# Editing a minibinder against a Vibrio response regulator

The target is a response regulator transcription factor from Vibrio.

Target sequence: MDEIAVVLIGYDYINDQLYNHLLSAMTLNLNLVIYNVPLDLCTEEIAPWVCLKGILYEDAPVEHLIRCVESVANGNLWLPRELMASMLNQLKPYALSSQHGLEELTKREKQILDRLVCGRSNLQIANELFVAESTVKTHIYKLYKKINVNCRREAIRFVRQHGDVEVQL

Starting binder sequence: GLSEEELKKLEKRVKKMMKLILRQGKKFYKEEADEEDKDYVDEFFDEKIERVDKIPLSDEQIKKFLQSLGFSLNN

Co-folded model of the target and the binder:
């Protein structure tokens, strides 16, 4: 079993020299956790650190510190949602982009997408279109793949950004 | 620059990091998703994770990815 080391550094002990060292490619394999992070700190200033695997705010209970270290030692991240969203956004050119150009939605898929945007549930859509709920799920699955989204919220965002124009990915 | 062996190690580590980000992203989106979407969130991220293993990364792509996360490869 490979050795997994977790490095804990207090936010107050980070200085310019350490910061520049942490940005080097030599630290890529470190599992860094920064603790005692001020609640009002802009996490974007910390987010670029690839070795950064965990952040604990100054108000985190000791129980969270223990769980964070255990989780990071097991190869997971312990990061705020905003930072996680930012890191996922950095992956879009490499791993989250569509493998296809924009595929045309079928008439049925467009009918379902329109109702999703209006806030309809799968059951409501099924009732309105006179089909089984399982049929609606199948169509939703196909349309999500075609527009490269992972959920309803993203599908709604896609329509609001691209409703009247073709999108090349 | 880096040797061929060092570049292979770097690519492997970058792919490991990409998959880690995707796995945590899966957890993040699954928690926020309506129950009706949760199975699809799993499939979406699992497909992307599998794709990372299969797609070769050029040296330029590795450098750009690391720079986007704040890494400096040369100075």
């Amino acid at each position: 079993m490979d050795e997994i080391a977790v490095v804990l550094i207090g936010y107050d002990y980070i200085n310019d020299q350490l910061y520049n060292h942490l940005l080097s490619a030599m630290t890529l394999n470190l599992n860094l956790v920064i603790y005692n992070v001020p609640l009002d700190l802009c996490t974007e200033e910390i987010a670029p650190w690839v070795c950064l695997k965990g952040i604990l705010y100054e108000d985190a209970p000791v129980e969270h510190l223990i769980r964070c270290v255990e989780s990071v030692a097991n190869g997971n991240l312990w990061l705020p949602r905003e930072l996680m969203a930012s890191m996922l956004n950095q992956l879009k050119p490499y791993a989250l982009s569509s493998q296809h150009g924009l595929e045309e939605l079928t008439k049925r898929e467009k009918q379902i997408l329109d109702r999703l945007v209006c806030g309809r549930s799968n059951l409501q859509i099924a009732n309105e279109l006179f089909v089984a709920e399982s049929t609606v799920k199948t169509h939703i699955y196909k349309l999500y793949k075609k527009i490269n989204v992972n959920c309803r919220r993203e599908a709604i965002r896609f329509v609001r950004q691209h409703g009247d124009v073709e999108v090349q990915l | 620059g880096l040797s061929e062996e060092e570049l292979k190690k770097l690519e492997k580590r970058v792919k490991k990091m990409m998959k880690l980000i995707l796995r945590q992203g899966k957890k993040f989106y699954k928690e926020e998703a309506d129950e009706e979407d949760k199975d699809y969130v799993d499939e979406f991220f699992d497909e992307k994770i599998e794709r990372v293993d299969k797609i070769p990364l050029s040296d330029e792509q590795i450098k750009k990815f690391l720079q986007s996360l704040g890494f400096s490869l040369n100075n």

All structures and binding outcomes here are computed predictions, with no measurement behind them.

## Round 1: G70->D

Binder G70 sits in a loop, grazing target L23 and P48. The predicted interaction between the target and the G70->D variant is essentially unaffected, so the starting binder remains the working design.

The aspartate only brushes target L23, A47 and W49, while binder L57 gains contact with target Y94. In this pose, the new charge probably has little to engage.

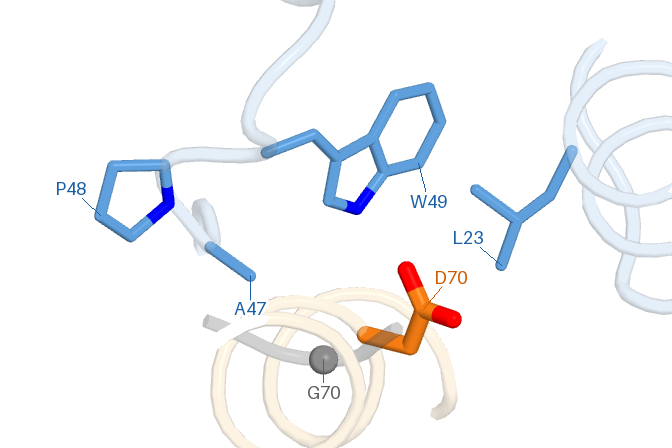
G70->D beside target L23, A47, P48 and W49, with the old residue gray, the new one orange and target residues blue. These views use one predicted model apiece and draw its polar contacts as dashes; some don't hold up in repeat predictions, and the text doesn't count them.

## Round 2: M18->Y, E32->R and V52->A

In binder helix 1, M18 rests against target L91 and Y94, and E32 forms a salt bridge with target R81. Binder V52, in helix 2, has no consistent target partner. These edits yield a predicted looser binder and are dropped.

The variant cannot be placed reliably on the target. Repulsion from target R81 or crowding by the tyrosine is plausible, but neither is tested alone.

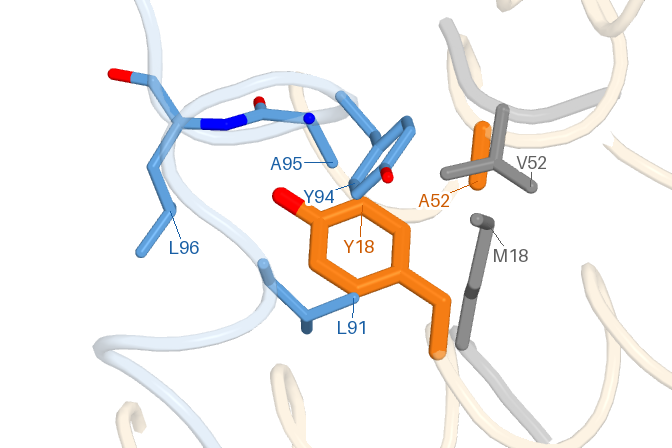
M18->Y and V52->A laid onto the earlier pose, with target L91, Y94, A95 and L96.

## Round 3: F71->H

Binder loop residue F71 lies against target L23, S24, A25 and L28. With F71->H, the modelled association seems to improve, and the edit enters the working design.

The histidine makes no lasting target contact. However, binder M17 gains target W49 and L77, and binder I21 also reaches W49. Releasing the loop may let helix 1 settle onto this hydrophobic surface, so the benefit could lie away from the edit itself.

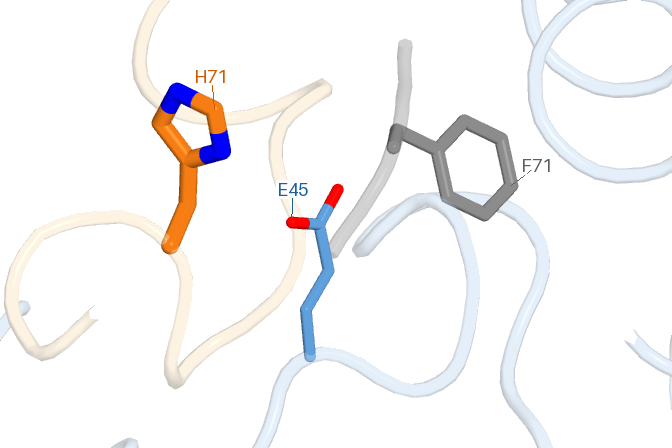
F71->H with target E45, the old binder laid onto the new pose.

## Round 4: F44->L

F44, in binder helix 2, contacts target L96, N148, V149 and N150. The computed interaction between the target and the F44->L variant is about unchanged, and F44 stays.

The pose shifts, bringing the leucine against target Y141, Y144, K145 and N150. Binder Y40 gains target K137 and I140, while binder M17 loses target W49 and L77. The gains and losses appear to cancel.

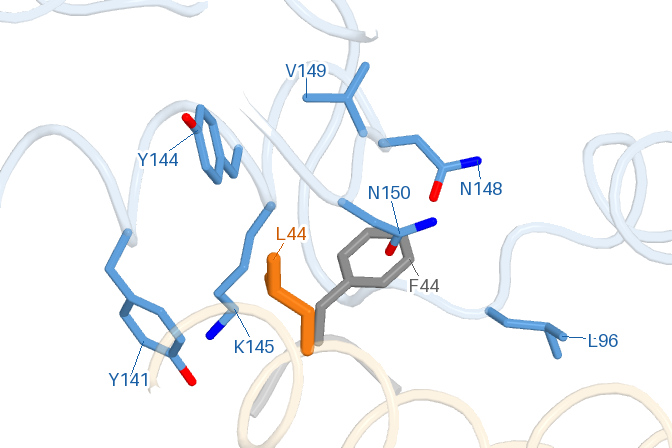
F44->L among target L96, Y141, Y144, K145 and N148 to N150.

## Round 5: K48->L

K48, in binder helix 2, leans on target L96 and hydrogen-bonds to the backbone of target S97. K48->L yields a binder expected to hold the target more loosely, so the lysine stays.

Leucine touches target A95 and L96, but its side chain cannot donate a hydrogen bond. Binder L22 also loses target L96. Lysine probably suits this spot because it offers both a nonpolar stem and a polar tip.

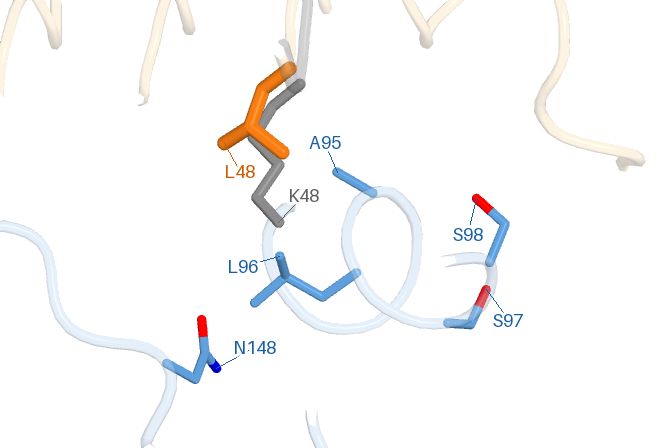
K48->L with target A95, L96, S97, S98 and N148.

## Round 6: M18->G and Y29->L

In binder helix 1, M18 contacts target L91 and Y94, while Y29 touches target N150 and hydrogen-bonds to target E154. With these edits, the predicted association deteriorates sharply, and neither is kept.

No dependable pose emerges. Glycine removes a packing side chain and tends to destabilize helices, while leucine lacks tyrosine's hydroxyl. Either could contribute.

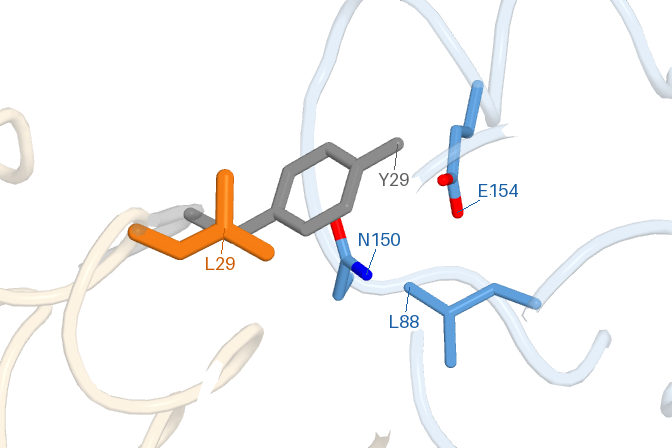
Y29->L with target L88, N150 and E154.

## Round 7: L66->G and S68->P

L66, in binder helix 3, touches target M26. Binder loop residue S68 contacts target E45 and makes a backbone hydrogen bond to target Y19. The modelled interaction between the target and this variant benefits, and both edits join the working design.

The proline meets target Y19 and A47, and the glycine skims target L23, M26, P48 and V50. Binder Y40 trades target N150 for I140 and a hydrogen bond to the K137 backbone. A flexible glycine near a rigid proline may redirect the chain favorably, though their effects cannot be separated.

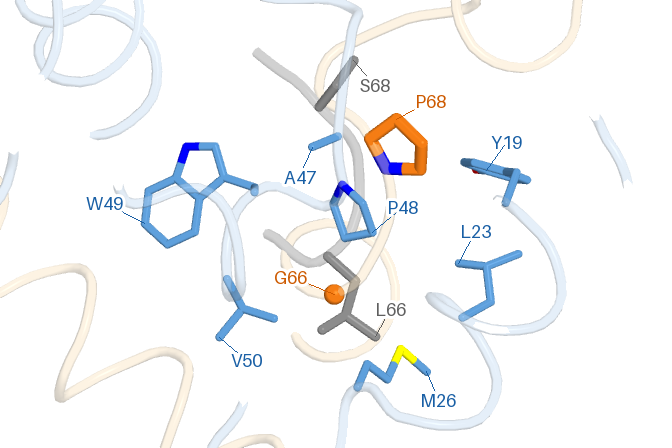
L66->G and S68->P with target Y19, L23, M26 and A47 to V50.

## Round 8: M17->F, Q24->F and F28->E

All three positions lie in binder helix 1. M17 touches target W49, V50, K53 and L77; Q24 touches target M84; and F28 touches target R81 and M84. Together the edits yield a predicted tighter binder, which becomes the working design.

Binder F17 rests on target W49 and M87, F24 covers target R81, M84 and A85, and E28 forms a salt bridge with target R81. Binder Y29 also gains a hydrogen bond to target K92. In effect, an aromatic ring moves back one helical turn, keeping target M84 covered and making room for a complementary charge. That may help, but no edit can take individual credit.

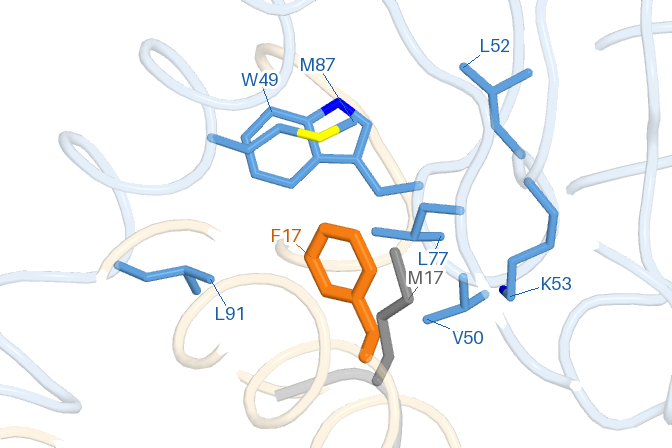
M17->F with target W49, V50, K53, L77, M87 and L91.

## Round 9: G70->D

Binder loop residue G70 now has no regular contact with the target. With G70->D, the computed association seems to deteriorate greatly, and the glycine stays.

The aspartate finds no partner either. Elsewhere, binder E28 loses its packing against target R81, and binder Y29 and Y40 lose their hydrogen bonds to target K92 and K137. The same edit is neutral in round 1, so the remodelled loop may depend more on glycine's flexibility or tolerate charge less well.

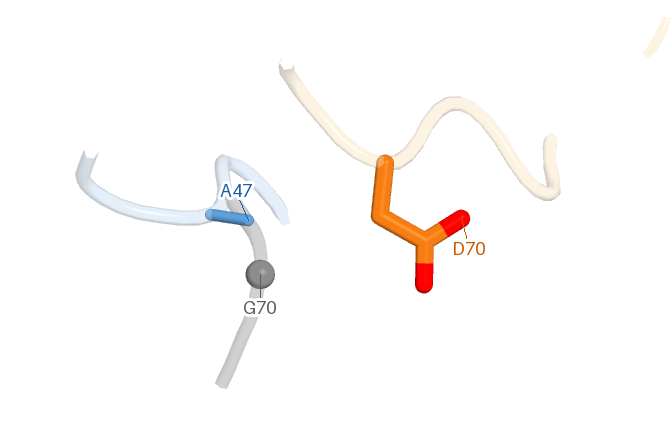
G70->D with target A47, the old binder laid onto the new pose.

## Round 10: K64->R

K64, in binder helix 3, lightly touches target Y94. The predicted interaction between the target and the K64->R variant suffers badly, and the edit is discarded.

The arginine only grazes target Q90. Binder R13 loses its hydrogen bond to the target V50 backbone, while other contacts appear. These changes do not explain so large a drop.

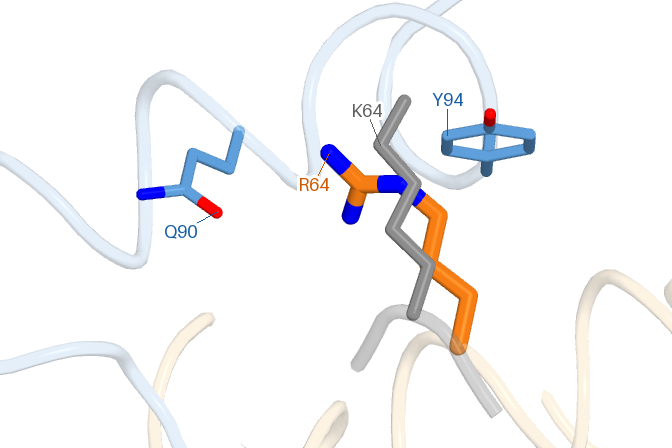
K64->R beside target Q90 and Y94.

## Round 11: F65->L and P68->A

F65, in binder helix 3, contacts target L91 and Y94. Binder loop residue P68 touches target Y19, A47 and P48. The pair yields a binder modelled as tighter, and both edits are carried forward.

The leucine keeps target Y94, the alanine sits against target W49, and binder M18 gains contact with Y94. Less bulk and a freer backbone may together improve the fit around these target aromatics.

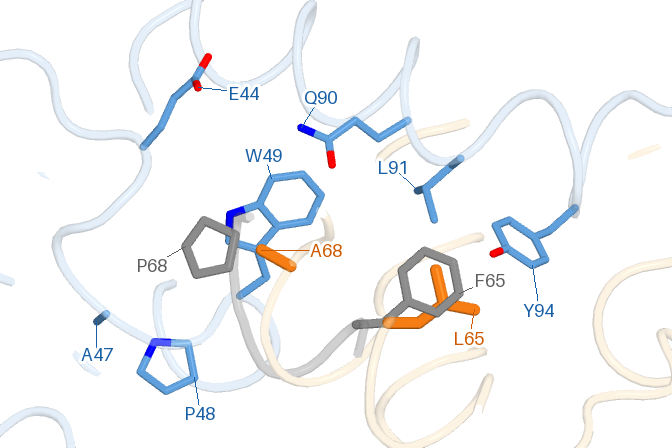
F65->L and P68->A with target A47, P48, W49, Q90, L91 and Y94.

## Round 12: H71->L and L73->T

In the binder's terminal loop, H71 now touches target E45, while L73 has no stable target partner. With these edits, the modelled association deteriorates steeply, and the working design is unchanged.

Neither new residue holds onto the target. Binder E6 loses target T27, and binder L10 and R13 lose contacts with target M26. The loop may influence how the start of helix 1 docks, but which edit is responsible is unclear.

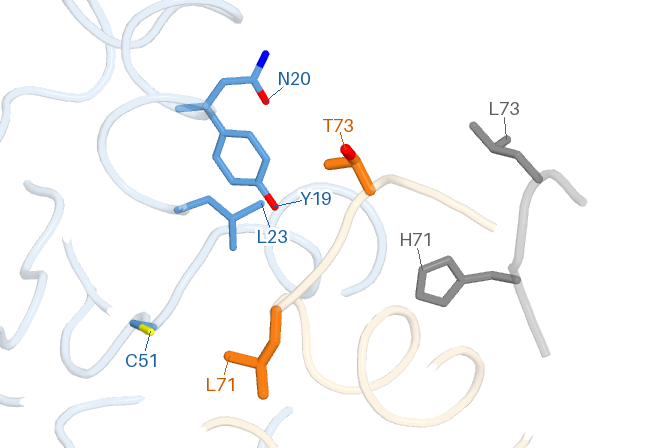
H71->L and L73->T with target Y19, N20, L23 and C51, the old binder laid onto the new pose.

## Round 13: I21->P and L22->K

In binder helix 1, I21 nestles among target L77, M84, M87, L88 and L91, and L22 touches target A95 and L96. The computed interaction between the target and this variant suffers severely, and both edits are rejected.

The binder's placement is too uncertain to assign contacts. Proline can break a helix, and lysine brings charge to a nonpolar patch, so either could disrupt the interface.

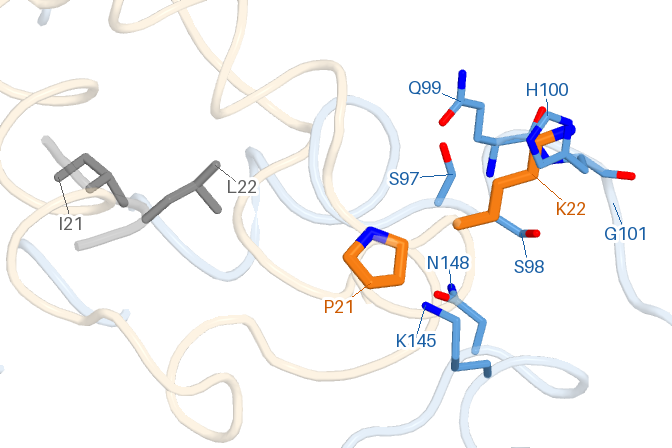
I21->P and L22->K laid onto the earlier pose, with target S97 to G101, K145 and N148.

## Round 14: F17->V and A68->V

F17, in binder helix 1, contacts target W49, M87 and L91, and binder loop residue A68 also touches W49. These edits yield a predicted looser binder and are not kept.

Binder V17 reaches only target W49, while V68 just brushes target W49 and Q90. Salt bridges from binder E32 and E47 to target R153 and K145 disappear. Valine may be too short at 17, too branched at 68, or both.

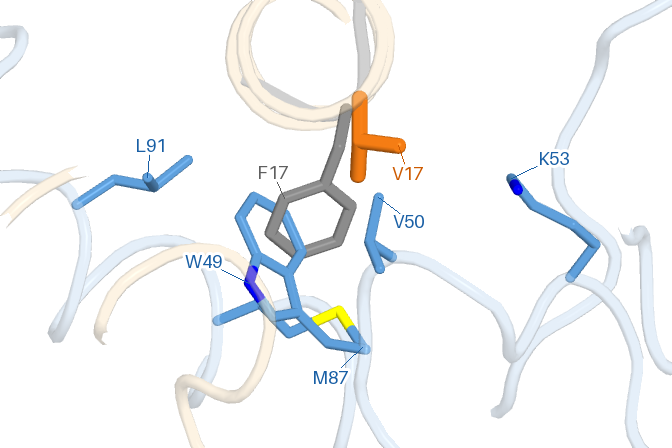
F17->V with target W49, V50, K53, M87 and L91.

## Round 15: A68->S and H71->Y

In the binder loop, A68 touches target W49 and H71 touches target E45. With these edits, the predicted association seems to hold, and the working design stays as it is.

The serine keeps target W49, and the tyrosine grazes target E45. Binder F17 gains target L77, while binder E47 loses its salt bridge to target K145. Staying small at 68 and keeping a polar ring at 71 may explain the tolerance.

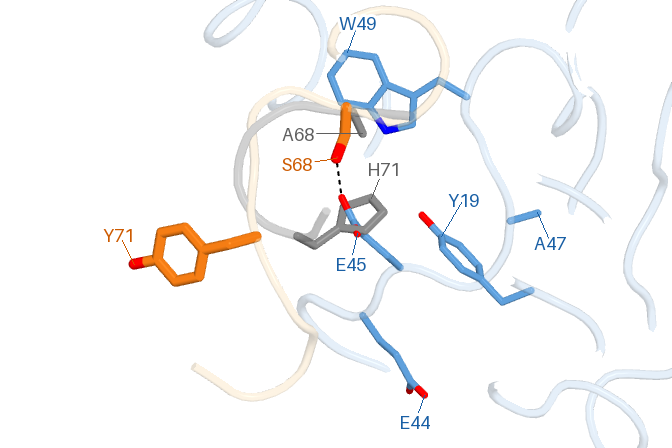
A68->S and H71->Y with target Y19, E44, E45, A47 and W49.

## The resulting design and what the target wants

The best design comes from round 11 and is predicted to bind far better than the start, with a confidently modelled interface. It carries M17->F, Q24->F, F28->E, F65->L, L66->G, S68->A and F71->H.

Final binder sequence: GLSEEELKKLEKRVKKFMKLILRFGKKEYKEEADEEDKDYVDEFFDEKIERVDKIPLSDEQIKKLGQALGHSLNN

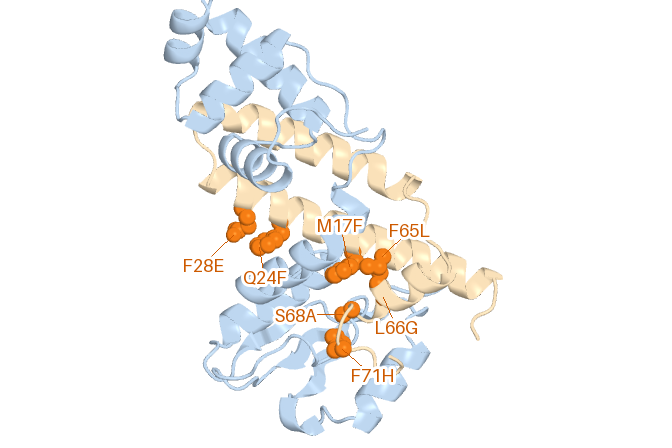
The final complex, with the target pale blue, the binder pale orange and side chains that differ from the start as orange spheres.

The predictions favor an intact binder helix 1 with a broad hydrophobic face. Its F17, M18, I21, L22 and F24 cover target W49, L77 and the surface from M84 to L96. Polar partners border this face: binder E28 pairs with target R81, Y29 with target K92, and E32 with target R153. Support for these positions comes from contacts and grouped edits, so their individual weights are uncertain.

On binder helix 2, the predictions favor lysine over leucine at 48, where it both packs and hydrogen-bonds. Binder Y40 lies against target I140, Y141 and Y144, and position 44 accepts phenylalanine or leucine. Toward the binder's end, the favored combination is leucine at 65, glycine at 66 and 70, a small residue at 68 beside target W49, and histidine or perhaps tyrosine at 71.

The predictions argue against K64->R and, in the remodelled loop, G70->D. With less certainty, they also argue against leucine at 71, reversing the charge at 32, shrinking the aromatics at 17 and 29, and putting glycine, proline or a charge into the middle of helix 1's hydrophobic face.